Substitutions in a minibinder against inosine-5'-monophosphate dehydrogenase

An aspartate flanked by two leucines marks the site studied here, on inosine-5'-monophosphate dehydrogenase from Pseudomonadota. It lies at the start of a strand that a 77-residue minibinder was modelled to pair with. The structures and outcomes below were all computed, with no affinity measurements behind them.

Target sequence: MNIQQVVENRKRDVPKISLTDNVHETVRLFSRNSYKAAVVVDENQALCGIVTEHDLVRCLGDDGEQAKRASVEDIMTLDLVVCTPSTSVQEAMRLMSEHKVHHLPVVDESGHMRGFVSMMEVMVSFVEST

Starting binder sequence: GPARVPAGPELKADLKAFAADLFPDAPKRRLSDAEAYETASGLAQVVIPDPRDPNAARYYTVRLRDAERWLRRGGRR

Folding the sequences together gives this model.
């Protein structure tokens, strides 16, 4: 089983936000959709970063009301572990464990976002395949 | 259209050097093999393939403006 199959079995769209969105809008989006994380993309759908609940809490905690007007670009995580649709579920689990990350962006050779998978989704897919 | 465009050789070298300074946990040996891309909105990616899986990589996103400022300050050693 590979990451393509995990992405295809997902019942919801990939949580995506724009580079230029602000923290206020992002917090509302996370709250309404119960997101734990989202990918940040530009107008060409290139992966720019990710934003987690932790990033949002840190930003609001540090900067108060002024933080709500900050852009996603200012707070996003820039150091990412990334996989492709061809990555096996087992290798995806290894990557997330080794790098201590809970989500993997999925990007093709041309740089387009193809998915965004959680450790839970990958683990469930692995268990169901065995 | 493409989501990203390969950086030219001079920009690529500068981006790799800046990424090594900005992200101290980046595997410096692997940075020599990194690819670099320009994306929209004045951003760039430095991409290091995973040593064990050709289908995985580390991405380091940088702002081109920050890299230019760093170079003007003589940031490379």
């Amino acid at each position: 089983m590979n990451i393509q199959q995990v992405v295809e079995n997902r019942k919801r769209d990939v949580p995506k936000i724009s580079l230029t969105d602000n923290v206020h809008e992002t917090v509302r989006l996370f709250s309404r959709n119960s997101y734990k994380a989202a990918v940040v993309v530009d107008e060409n759908q290139a992966l720019c970063g990710i934003v987690t609940e932790h990033d949002l809490v840190r930003c609001l905690g540090d900067d108060g009301e002024q933080a709500k007007r900050a852009s996603v670009e200012d707070i996003m995580t820039l150091d990412l572990v990334v996989c492709t649709p061809s990555t096996s579920v087992q290798e995806a689990m290894r990557l997330m464990s080794e790098h201590k990350v809970h989500h993997l962006p999925v990007v093709d050779e041309s740089g387009h976002m193809r998915g965004f998978v959680s450790m839970m989704e990958v683990m469930v897919s692995f268990v169901e395949s065995t | 259209g493409p989501a990203r465009v390969p950086a030219g050789p001079e920009l690529k070298a500068d981006l790799k050097a800046f990424a090594a300074d900005l992200f101290p946990d980046a595997p410096k040996r692997r940075l020599s093999d990194a690819e670099a891309y320009e994306t929209a909105s004045g951003l760039a990616q430095v991409v290091i393939p995973d040593p064990r899986d050709p289908n995985a990589a580390r991405y380091y996103t940088v702002r081109l403006r920050d890299a230019e400022r760093w170079l003007r300050r003589g940031g490379r050693r």

In the starting model, the binder's third strand ran along the target, with backbone hydrogen bonds from binder Ala57, Tyr59 and Thr61 to target Val82, Leu80 and Leu78. Binder Arg58 formed a salt bridge with the central aspartate, Asp79. The loop preceding this strand faced the target helix bearing Glu91, Arg94 and Leu95, while the binder's N-terminus lay against target Gly111 and His112. Each trial altered the template, meaning the best design so far, and was compared with it. All substitutions were in the binder.

The first trial, Val5Thr, left predicted binding essentially unchanged. Neither valine nor the similarly shaped but more polar threonine made steady contact with the target from this N-terminal loop position, which probably explains the indifference. The starting design remained the template.

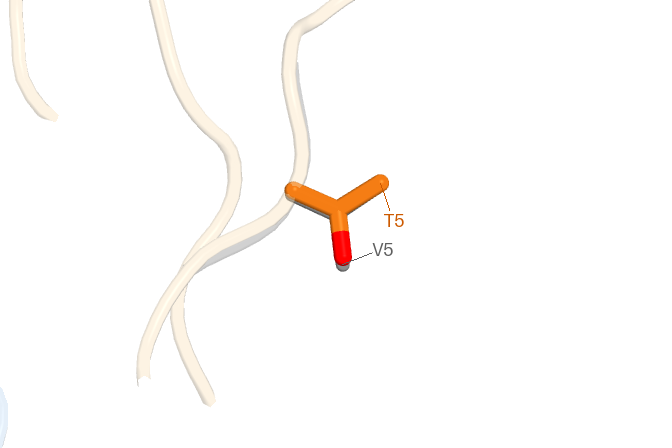
Val5Thr, with no target residue near enough to draw; close-ups show the old side chain in gray, the new one in orange and target residues in blue. These views use one predicted model apiece and draw its polar contacts as dashes; only those that persist from model to model count as bonds in the text.

With Ala3Thr + Ala40Lys, predicted binding was weaker. Binder Ala3 had nestled against target Ala46, Gly111 and His112; threonine stayed against Ala46 and His112 and hydrogen-bonded to the backbone of Ser110 and Gly111. In another binder loop, Ala40 had rested on target Asp42 and Glu43, with a backbone hydrogen bond to Asp42. Lysine might seem a natural partner for these acids, yet it only grazed Asn44. Binder Gly1 also lost its hydrogen bond to target His112. Either substitution could have been responsible.

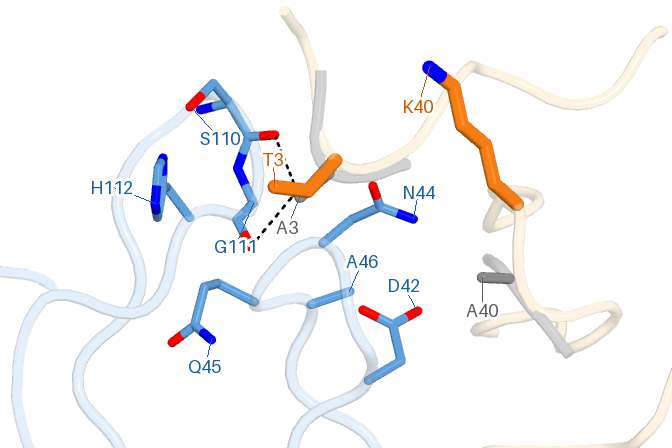
Ala3Thr + Ala40Lys beside target Asp42, Asn44, Ala46 and Ser110 to His112.

The predicted effect of Phe23Ile + Ala56Glu was strongly negative. The ring of binder Phe23 had reached from a loop to target Leu78 and Asp79, whereas isoleucine found no lasting contact. Glutamate at position 56, in the third strand, still touched target Leu95, but put a charge against a hydrocarbon side chain. Both changes were plausible costs, and the trial did not separate them.

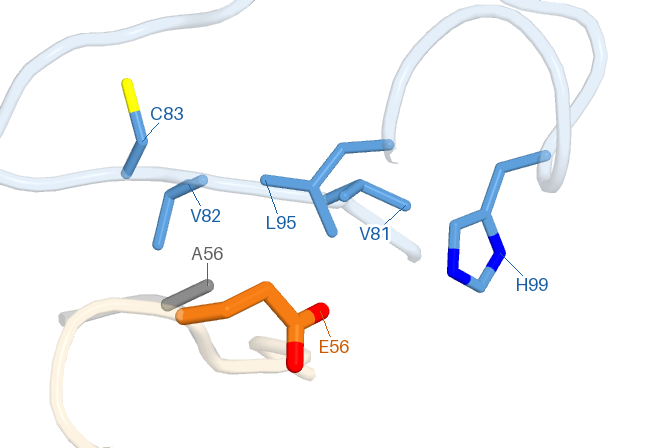
Ala56Glu near target Val81, Val82, Cys83, Leu95 and His99.

Leu43Phe + Tyr59Phe gave weaker predicted binding. In the binder's second strand, Leu43 had lain against target Leu19 and Cys48. The larger phenylalanine kept Leu19 but exchanged Cys48 for Glu73 and Met76. At position 59, removing the hydroxyl preserved the contacts with target Leu47 and Val82 and added Val107. The shift at position 43 may have been the cost, although neither substitution was tested alone.

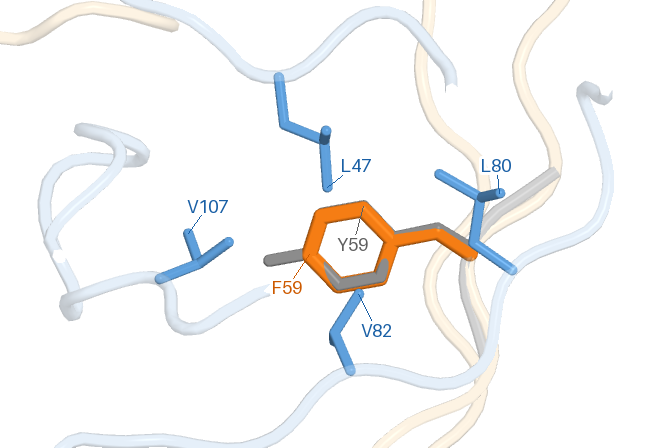
Tyr59Phe among target Leu47, Leu80, Val82 and Val107.

Tyr59Ile was neutral in its predicted effect. Isoleucine retained the backbone hydrogen bond to target Leu80 and the packing against Val82, while giving up Leu47. An aromatic ring therefore seemed dispensable, provided that a hydrophobic side chain suited to a strand took its place. The template kept its tyrosine.

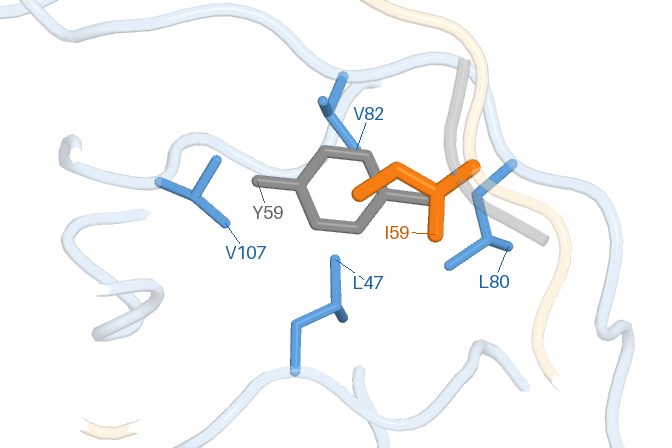
Tyr59Ile with target Leu47, Leu80, Val82 and Val107.

For Ala40Leu + Leu43Glu, predicted binding was much weaker. The variant could not be placed reliably on the target, so only the old contacts offer clues. Glutamate would bring a carboxylate to the nonpolar patch formed by target Leu19 and Cys48, and leucine would add bulk where alanine had sat close to target Asp42 and Glu43. Either might have upset the fit.

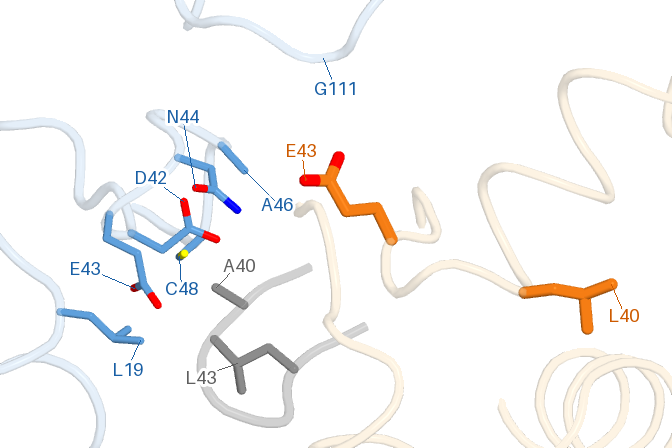
Ala40Leu + Leu43Glu laid onto the template's pose, near target Leu19, Asp42, Glu43 and Cys48.

Ala3Leu + Ala40Arg had a strongly negative predicted effect. Leucine touched target Asn44, Ala46 and His112 but lost Gly111. Arginine, like lysine before it, left target Asp42 and Glu43 and merely brushed Asn44. The hydrogen bonds from binder Gly1 to His112 and from binder Ser41 to Glu43 disappeared. Enlarging both alanines had again failed to help, suggesting limited room at one or both positions.

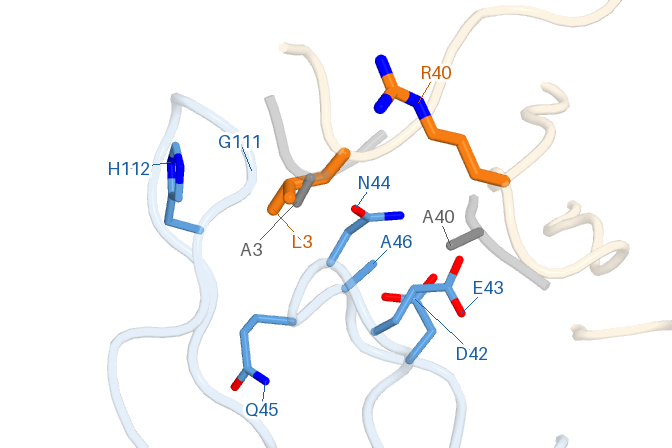
Ala3Leu + Ala40Arg near target Asp42 to Ala46, Gly111 and His112.

Asn55Asp + Tyr60Leu made predicted binding stronger. Just before the third strand, binder Asn55 had formed backbone hydrogen bonds with target Thr84 and Thr87. Aspartate stayed against Thr84 and hydrogen-bonded instead to Ser86, whose hydroxyl is a good partner for a carboxylate. Leucine at position 60 rested on target Asp79, as tyrosine had. Binder Thr61 also gained a hydrogen bond to the backbone of target Leu78, though a few contacts elsewhere lapsed. The credit belonged to the pair, and both substitutions entered the template.

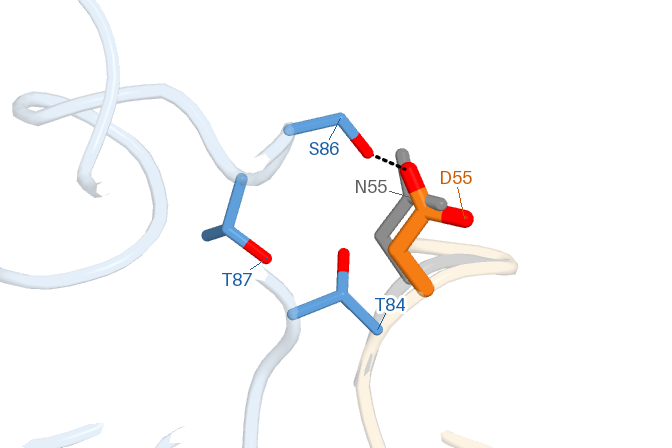
Asn55Asp beside target Thr84, Ser86 and Thr87.

Ala3Thr, tried alone on the new template, weakened predicted binding. Alanine had been fitting against target Ala46, Gly111 and His112, with a backbone-to-backbone hydrogen bond to Ser110. Threonine made a side-chain hydrogen bond to the Ser110 backbone instead and no longer packed against Gly111. A methyl group apparently suited this close approach better than a branched, polar side chain, so Ala3 stayed.

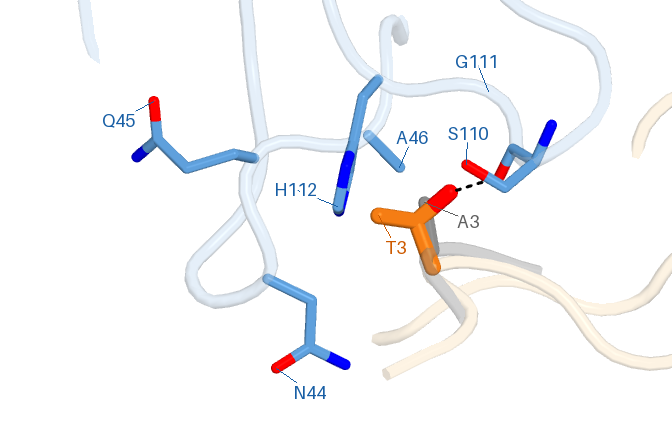
Ala3Thr among target Asn44, Ala46, Ser110, Gly111 and His112.

The predicted effect of Lys16Tyr + Leu60Tyr was negative. Position 16, in the binder's first helix, had no steady target contact with either side chain. The restored Tyr60 lay on target Asp79 just as leucine had, but binder Asp55 lost its packing on Thr84, and Thr61 lost the extra hydrogen bond to Leu78. This was consistent with a preference for leucine at position 60, although an indirect effect of Tyr16 could not be excluded.

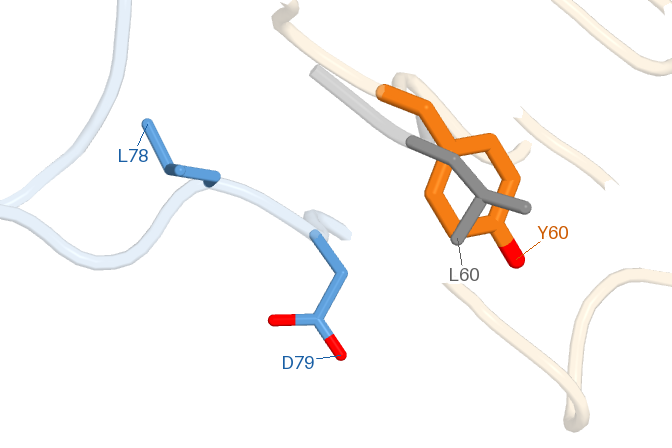
Leu60Tyr next to target Leu78 and Asp79.

Predicted binding became far weaker with Arg52Gln + Arg63Lys, and no dependable binding geometry emerged. Binder Arg52 had leaned from its loop onto target Arg94 despite their like charges. At the far end of the third strand, Arg63 had formed salt bridges with target Glu73 and Asp74. Lysine keeps the charge but lacks arginine's reach and broad hydrogen-bonding group. The damage could have come from either position.

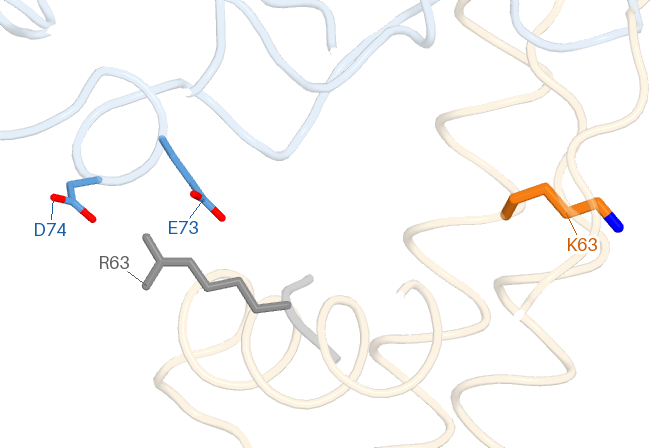
Arg63Lys laid onto the template's pose, facing target Glu73 and Asp74.

Asp53Gly on its own had a large negative predicted effect. Binder Asp53 had pressed against target Glu91, so removing it might have been expected to relieve repulsion. Instead, the variant had no well-defined position on the target. The contacts alone did not explain so large a loss; perhaps aspartate helped shape the binder loop, which glycine made too flexible.

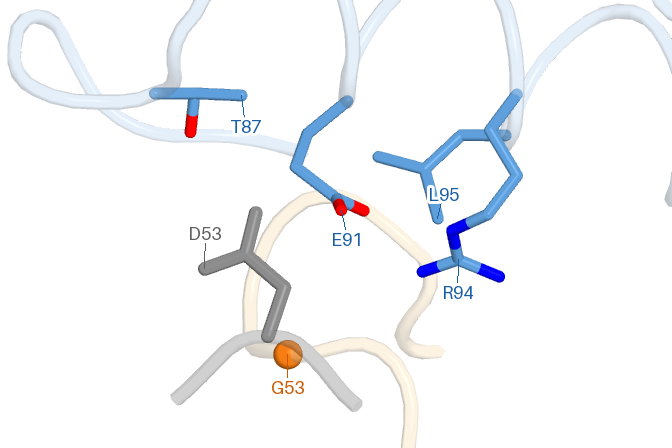
Asp53Gly laid onto the template's pose, near target Thr87, Glu91, Arg94 and Leu95.

After Arg4Leu, predicted binding was weaker. Both side chains touched target Gly111 from the binder's N-terminal loop, and the contacts gave no clear reason for the decline. A greasy residue may simply be ill suited to lie beside the polar target loop containing Glu109 and Ser110.

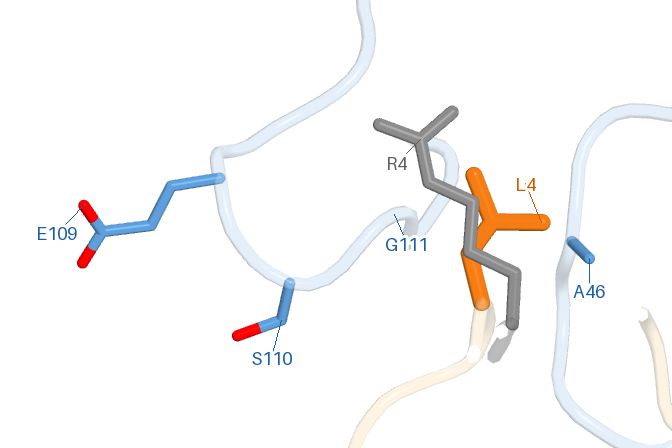
Arg4Leu near target Ala46, Glu109, Ser110 and Gly111.

Ala56Met sharply weakened predicted binding, leaving the binder's placement uncertain. Alanine had met target Leu95 right beside the backbone pairing between binder Ala57 and target Val82. Methionine is hydrophobic enough for a leucine neighbour, so size was the likelier problem. Together with the earlier glutamate variant, this suggested that position 56 had room for little more than a methyl group.

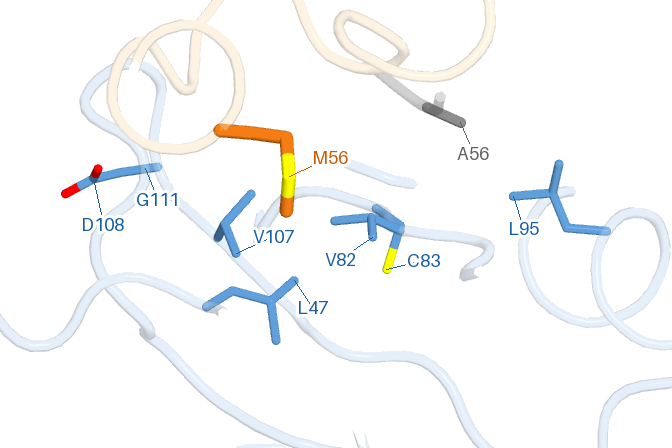
Ala56Met laid onto the template's pose, with target Leu47, Val82, Cys83, Leu95 and Val107.

The predicted effect of Thr61Ile was positive. Threonine, in the third strand, had packed on target Leu78 and hydrogen-bonded to its backbone through both main chain and side chain. Isoleucine gave up the side-chain bond, kept the strand pairing and extended the packing to target Cys48 and Leu80. It retains the branched shape that favors strands, and filling this nonpolar patch evidently outweighed the lost hydroxyl. Although binder Arg63 also lost its salt bridge to target Asp74, the variant became the template.

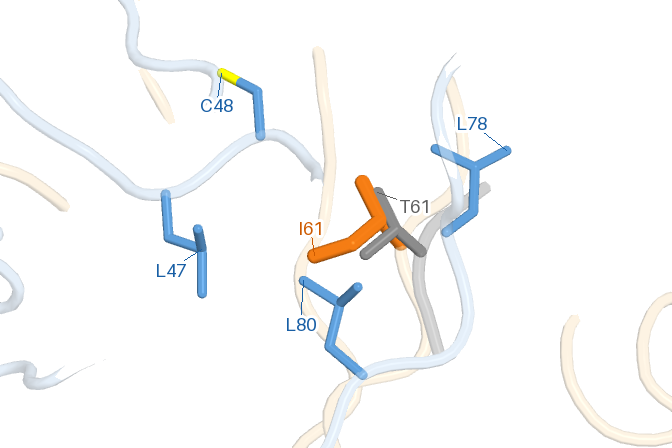
Thr61Ile against target Leu47, Cys48, Leu78 and Leu80.

Arg4Gln made no appreciable difference to predicted binding. Arginine had rested on target Gly111, whereas glutamine only skimmed Ser110 and Gly111. Set beside the leucine result, this implied that polarity mattered more here than positive charge or close packing. Arg4 was retained.

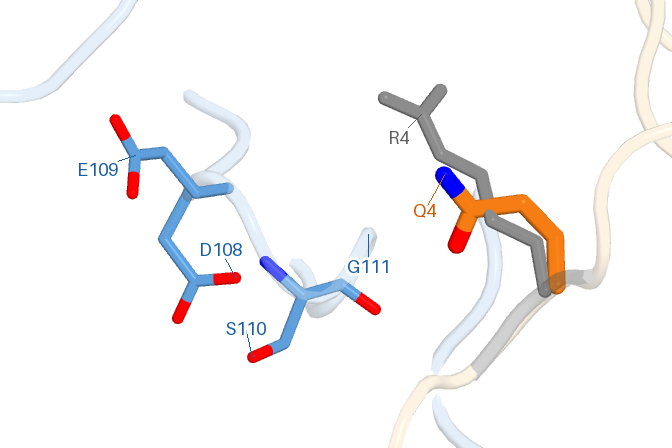
Arg4Gln beside the target loop from Asp108 to Gly111.

With Ala56Val + Arg63Lys, predicted binding was much weaker, and the model did not settle on a credible complex. Valine would add branching where alanine had met target Leu95, while lysine would alter the salt bridge with target Glu73. Crowding at position 56 fitted the methionine result. Arg63Lys had now appeared twice in strongly unfavorable pairs, but never alone, so its own cost remained unknown.

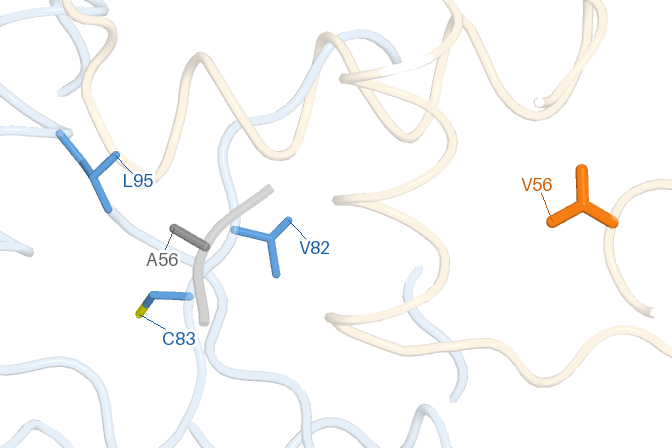
Ala56Val laid onto the template's pose, near target Val82, Cys83 and Leu95.

Tyr59His had a strongly negative predicted effect, with no trustworthy arrangement on the target. Tyrosine had covered target Leu47 and Val82 while its backbone paired with Leu80. Histidine is also aromatic, but smaller and considerably more polar. Since isoleucine had been tolerated, this position appeared to depend on hydrophobic character more than on a ring.

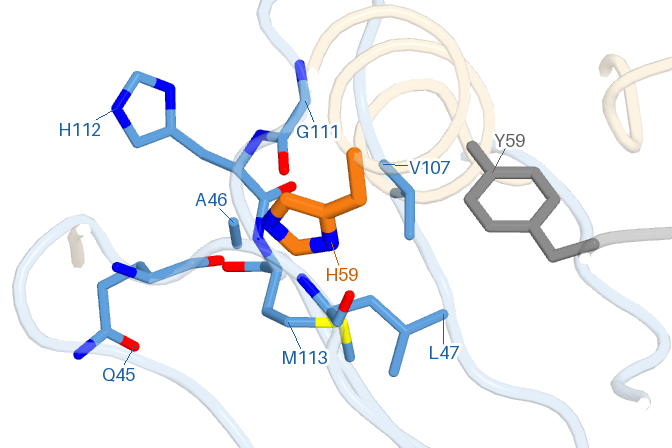
Tyr59His laid onto the template's pose, near target Ala46, Leu47, Val107 and His112.

The best design overall carried Asn55Asp + Tyr60Leu + Thr61Ile. Its predicted binding was far stronger than that of the starting design, and its interface was modelled with confidence.

Final binder sequence: GPARVPAGPELKADLKAFAADLFPDAPKRRLSDAEAYETASGLAQVVIPDPRDPDAARYLIVRLRDAERWLRRGGRR

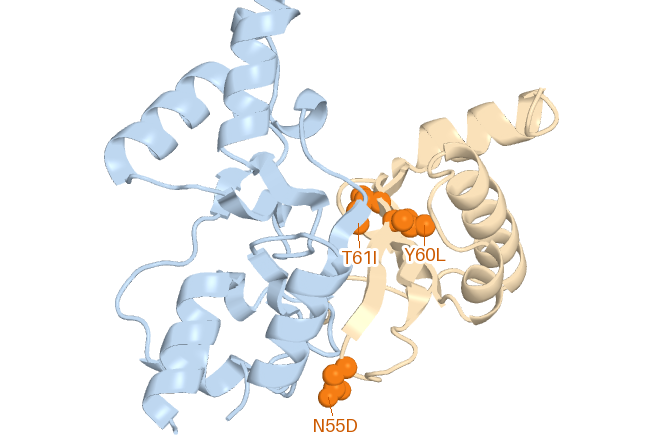
The final complex, with the target in pale blue, the binder in pale orange and the side chains that differ from the start as orange spheres.

For this target, the predictions favored a binder strand paired through positions 57, 59 and 61 with target Val82, Leu80 and Leu78, and furnished with hydrophobic side chains. Position 61 did best with isoleucine against target Cys48, Leu78 and Leu80. Position 59 accepted tyrosine or isoleucine over Val82, but not the polar histidine. Aspartate at 55, reaching target Ser86, and leucine at 60, resting on Asp79, were favored as a pair, and Arg58 kept its salt bridge to Asp79.

Around that strand, the predictions favored alanine at binder positions 3 and 56, where the target came close, a polar residue at 4, and aspartate over glycine at 53. Phe23, Ala40, Leu43, Arg52 and Arg63 also seemed worth keeping, though they were only ever changed in pairs. The changes to avoid, by these predictions, were added bulk at the small contact positions, polar or charged groups on the target's nonpolar patches, and substitutions justified only by the charge of a nearby target residue.